The target was an MmcQ-like protein from Bacteroidota.

Target sequence: MHIEQLRTLCLALPGTSEGIKYGDQLCFMVMGKVFCSSNVKNLDKANFKVDDEIFEELCEREGIVPAPYGGAKFKWVQVTHFDGLSDAEWQHFIQQAYQLVKAKLPKKVQASLEG

Starting binder sequence: GLIRKIIRVLIRLIRQILNARSVREAKDSTLEAVAEIFMHIVDYFEREAEEAGASEGEMEELFDVEEEIYFWLFNIGQRLMDAAERYVRARLGQ

All structures were predicted, and every effect on binding was computed from them rather than measured.

## Variant 1

The first variant combined E66R, W72Q and F74H in binder helix 3, and its predicted binding was far weaker than that of the starting design, the initial incumbent. Binder Glu66 had rested against target Phe74, Trp72 against target Tyr22, and binder Phe74 against target Gln25, Pro68 and Tyr69. The new complex could not be modelled reliably, and no single edit could be blamed.

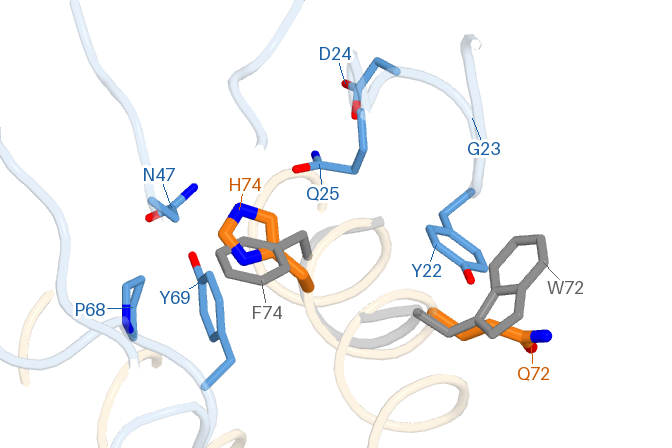
F74H and W72Q near target Tyr22, Gln25, Pro68 and Tyr69, with old side chains gray, new ones orange and target residues blue. In every panel, a dashed line is a polar contact in that particular model; only those that persist from model to model count as bonds in the text.

## Variant 2

E46M, E66D and M81I also made predicted binding far weaker. In helix 2, binder Glu46 had formed a salt bridge with target Lys73, which methionine cannot make, while Met81 had only grazed target Tyr69. Aspartate shortened the side chain facing target Phase74. Without a dependable pose, the cause remained unresolved.

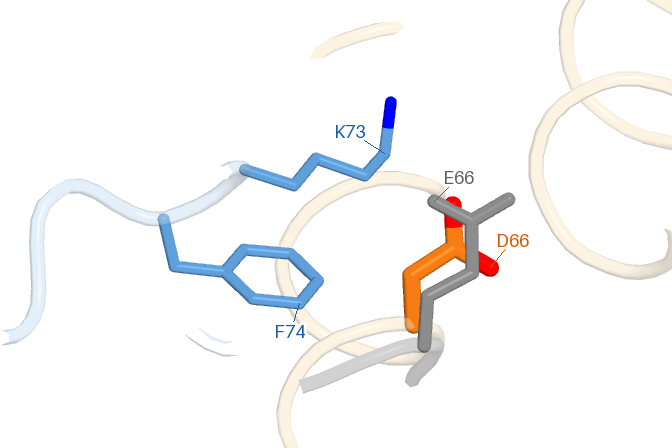
E66D beside target Lys73 and Phe74.

## Variant 3

L31F, in helix 2, weakened predicted binding. Leucine had touched target Tyr69; phenylalanine also reached Pro68 in the same loop, but binder Phe71 lost contact with target Val34. The larger ring may have disturbed the binder's seating.

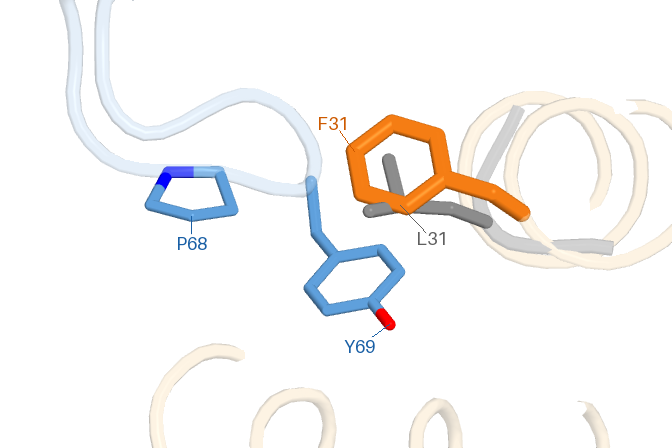
L31F beside target Pro68 and Tyr69.

## Variant 4

With L31N, E46K and W72I together, predicted binding was essentially unchanged. Binder Asn31 met target Pro68 and hydrogen-bonded to the Tyr69 backbone. However, Lys46 replaced the salt bridge to target Lys73 with a like charge, and Ile72 scarcely reached target Tyr22. Gains and losses may have cancelled, and none of the edits was kept.

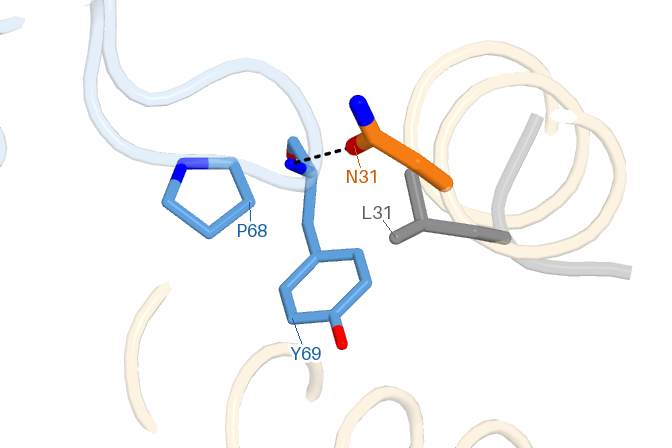
L31N with target Pro68 and Tyr69.

## Variant 5

Predicted binding was weaker with W72R. Both side chains lay against Tyr22 in a target loop, so the contacts alone did not explain the difference. Tryptophan's broad, rigid ring plausibly suited this aromatic partner better than flexible, charged arginine did.

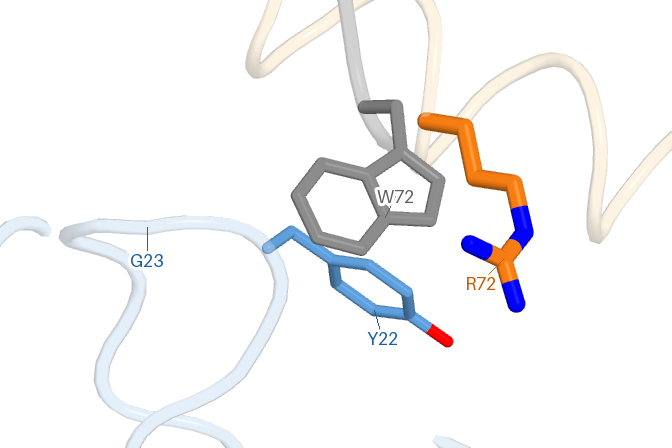
W72R near target Tyr22 and Gly23.

## Variant 6

D64L, in helix 3, left predicted binding about the same and was not retained. Binder Asp64 had paired with Lys104 on a target helix, whereas leucine found no lasting partner. The salt bridge apparently contributed little, as is common when water competes for the charges.

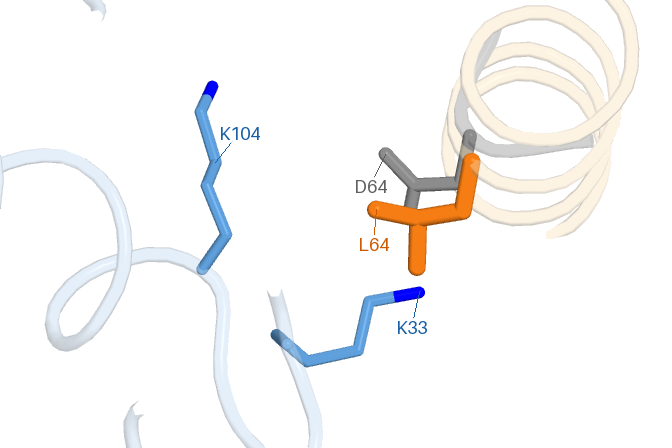
D64L near target Lys33 and Lys104.

## Variant 7

F71V made predicted binding far weaker. From helix 3, binder Phe71 had spanned target Tyr22, Val34 and Trp76. Valine kept the latter two, both on strands, but missed Tyr22, which also lost its hydrogen bond to binder Glu68. New contacts, from Glu68 to target Lys33 and binder Tyr70 to target Trp76, did not compensate, suggesting that the ring's reach mattered.

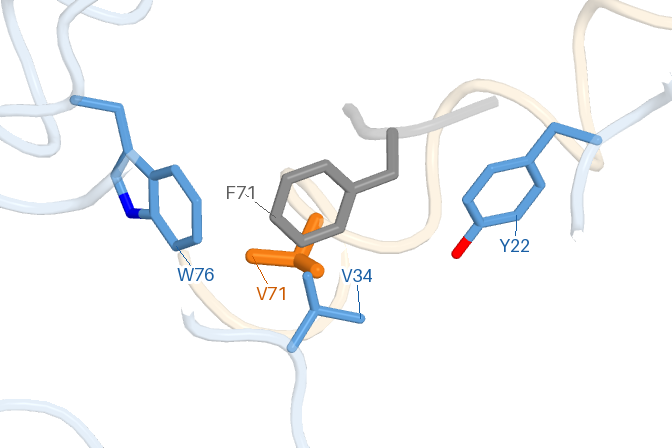
F71V among target Tyr22, Val34 and Trp76.

## Variant 8

E66L strengthened predicted binding, and this variant replaced the starting design as the incumbent. Leucine contacted target Phe74, just as glutamate had. The gain probably came from presenting a nonpolar side chain to that ring instead of a charge that is costly to shield from water.

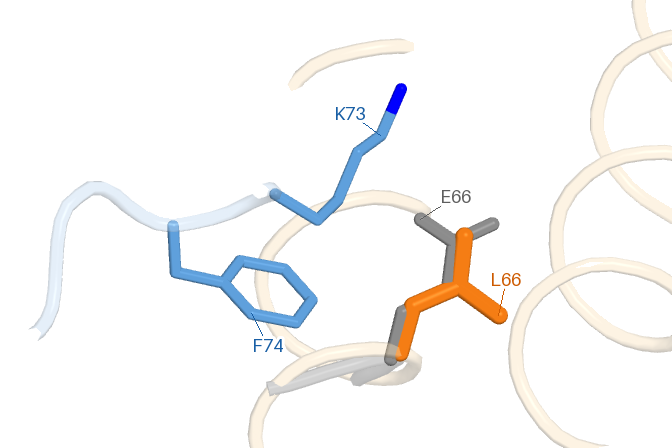
E66L beside target Lys73 and Phe74.

## Variant 9

Adding G77E to the new incumbent gave far weaker predicted binding. Binder Gly77, in helix 3, had hydrogen-bonded through its backbone to target Tyr69. Glutamate both bonded to and pressed against that tyrosine, but although other contacts appeared, binder Asn75 lost hydrogen bonds to target Tyr22 and Asp24, and Phe38 left target Gly70. Glycine may have allowed a close approach that the larger residue obstructed.

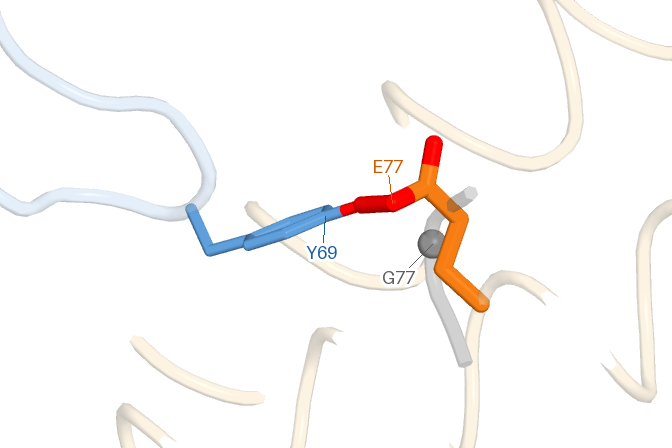
G77E beside target Tyr69.

## Variant 10

The combination of D64W, Y70T and F74H weakened predicted binding. Binder Trp64 traded a salt bridge for packing against target Lys33, Lys104 and Leu105. Thr70 lacked the tyrosine's hydrogen bond to the target Pro68 backbone and its contact with Tyr69, while His74 bonded to target Gln25 but also left Pro68. A looser hold on this loop was a plausible cause, though the edits were not separated.

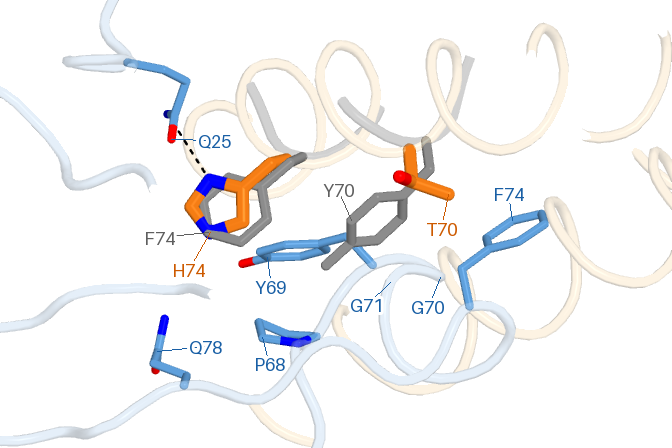
Y70T and F74H near target Gln25, Pro68, Tyr69 and Phe74.

## Variant 11

E46R, F74H and Q78E produced no appreciable change in predicted binding, and the incumbent stayed. Binder Arg46 gave up the bridge to target Lys73, His74 kept target Pro68 and Tyr69 but not Gln25, and Glu78 preserved glutamine's contacts with Tyr69. Histidine thus seemed tolerable at position 74, at least in this combination.

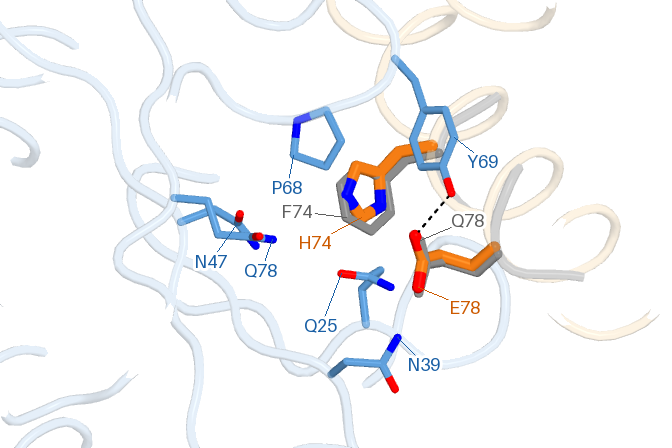
F74H and Q78E near target Gln25, Asn39, Pro68 and Tyr69.

## Variant 12

Predicted binding was far weaker with E68Y, F74L and Q78L. Binder Glu68 and Gln78 had hydrogen-bonded to target Tyr22 and Tyr69, respectively, and binder Phe74 had covered target Gln25, Pro68 and Tyr69. Leucine offers neither a polar group nor a ring, but the model was too uncertain to show which change mattered.

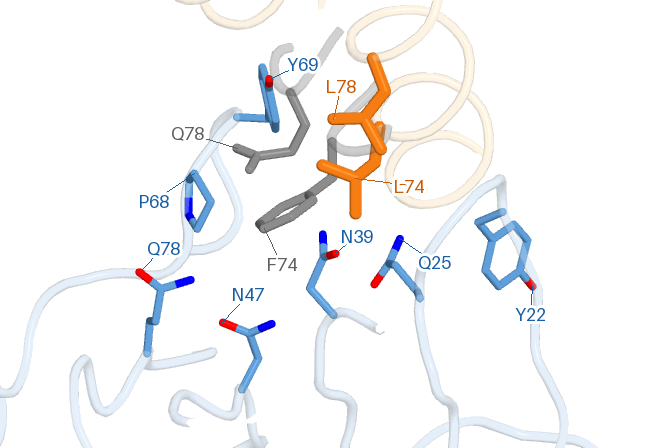
F74L and Q78L near target Gln25, Pro68 and Tyr69.

## Variant 13

L66G left predicted binding far weaker than the incumbent's. Where leucine had leaned on target Phe74, glycine made almost no contact. Because glycine also favors flexibility, a less stable helix 3 may have compounded the lost packing.

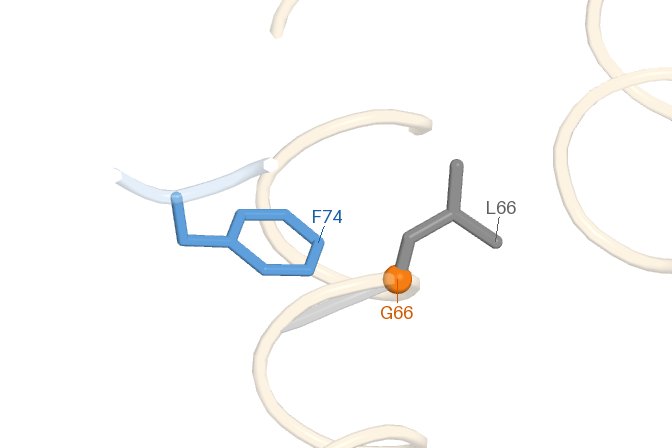
L66G beside target Phe74.

## Variant 14

Together, Y70Q, W72G and M81F greatly weakened predicted binding. Binder Tyr70 had lain along target Pro68 to Gly71 and against Phe74, with Trp72 on target Tyr22 and Met81 on target Tyr69. Removing two aromatic side chains may have been costly, but no reliable arrangement emerged to support that reading.

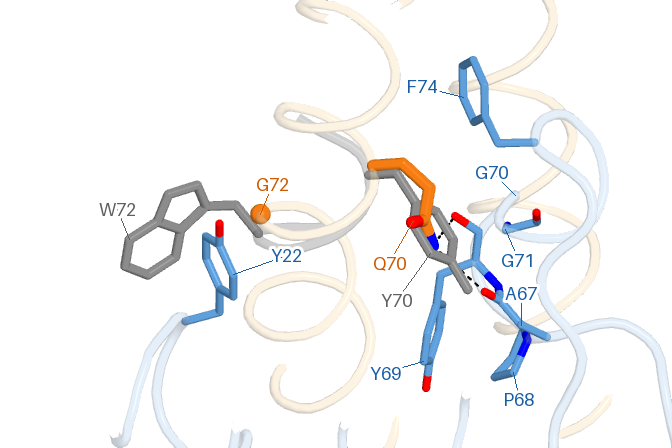
Y70Q and W72G near target Tyr22, Pro68, Tyr69 and Phe74.

## Variant 15

L31N, now alone, made predicted binding far stronger and joined E66L in the incumbent. As in variant 4, asparagine exchanged leucine's packing against target Tyr69 for contact with Pro68 and a hydrogen bond to the Tyr69 backbone. Its small amide probably suited the loop's exposed backbone. Elsewhere, target Lys73 gained binder Met39 but lost Val42 and Glu46, and binder Leu66 left target Phase74, so those contacts appeared dispensable here.

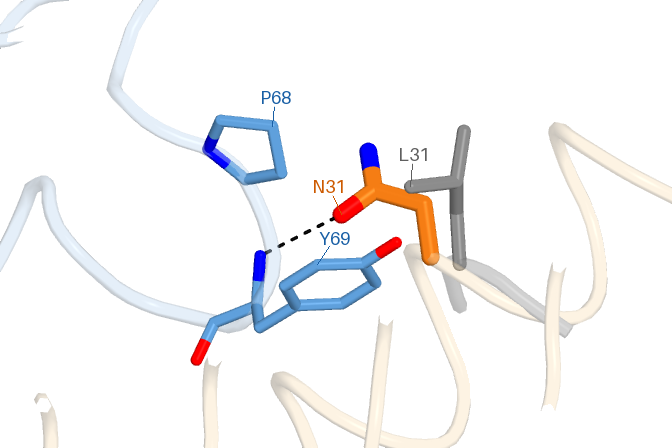
L31N beside target Pro68 and Tyr69.

## Variant 16

With F63Q, L73I and Q78E, predicted binding was stronger, and all three helix 3 edits were kept. Binder Gln63 hydrogen-bonded to target Lys73, replacing phenylalanine's packing against Lys73 and Phe74. Ile73, like leucine, only brushed target Tyr69, while Glu78 held that tyrosine and added a hydrogen bond to target Asn39. Binder Glu46 also regained its salt bridge. These polar contacts may explain the gain, though no edit could be credited individually.

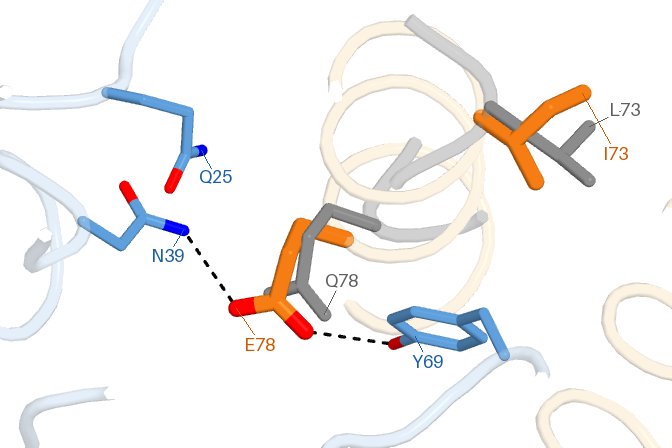
Q78E and L73I near target Gln25, Asn39 and Tyr69.

## What the predictions favored

The best design carried L31N, F63Q, E66L, L73I and Q78E. Its interface was confidently modelled, and its predicted binding was far stronger than that of the starting design.

Final sequence: GLIRKIIRVLIRLIRQILNARSVREAKDSTNEAVAEIFMHIVDYFEREAEEAGASEGEMEELQDVLEEIYFWIFNIGERLMDAAERYVRARLGQ

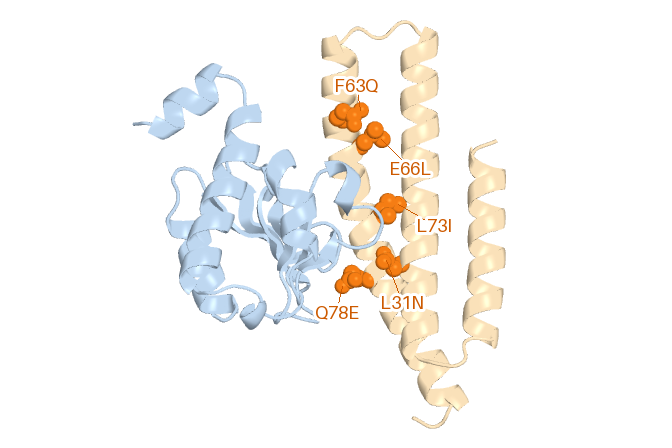
The final complex, with the target pale blue, the binder pale orange and side chains that differ from the start as orange spheres.

The predictions favored an aromatic face on binder helix 3: Phe71 spanning target Tyr22, Val34 and Trp76, Trp72 against Tyr22 and, on evidence from combined edits only, Tyr70 and Phe74 along the target's Pro68 and Tyr69 loop. Beside that loop, they preferred asparagine at binder position 31 to bond with the backbone, and glycine at 77. Leucine suited position 66, although its contact with target Phase74 did not persist. Hydrogen-bonding side chains at 63 and 78 were favored as part of a group, whereas the salt bridges from 46 and 64 seemed optional.

The changes to avoid in the binder were a bulky ring at 31, glycine at 66, a small side chain at 71, arginine at 72 and glutamate at 77, each of which weakened predicted binding on its own.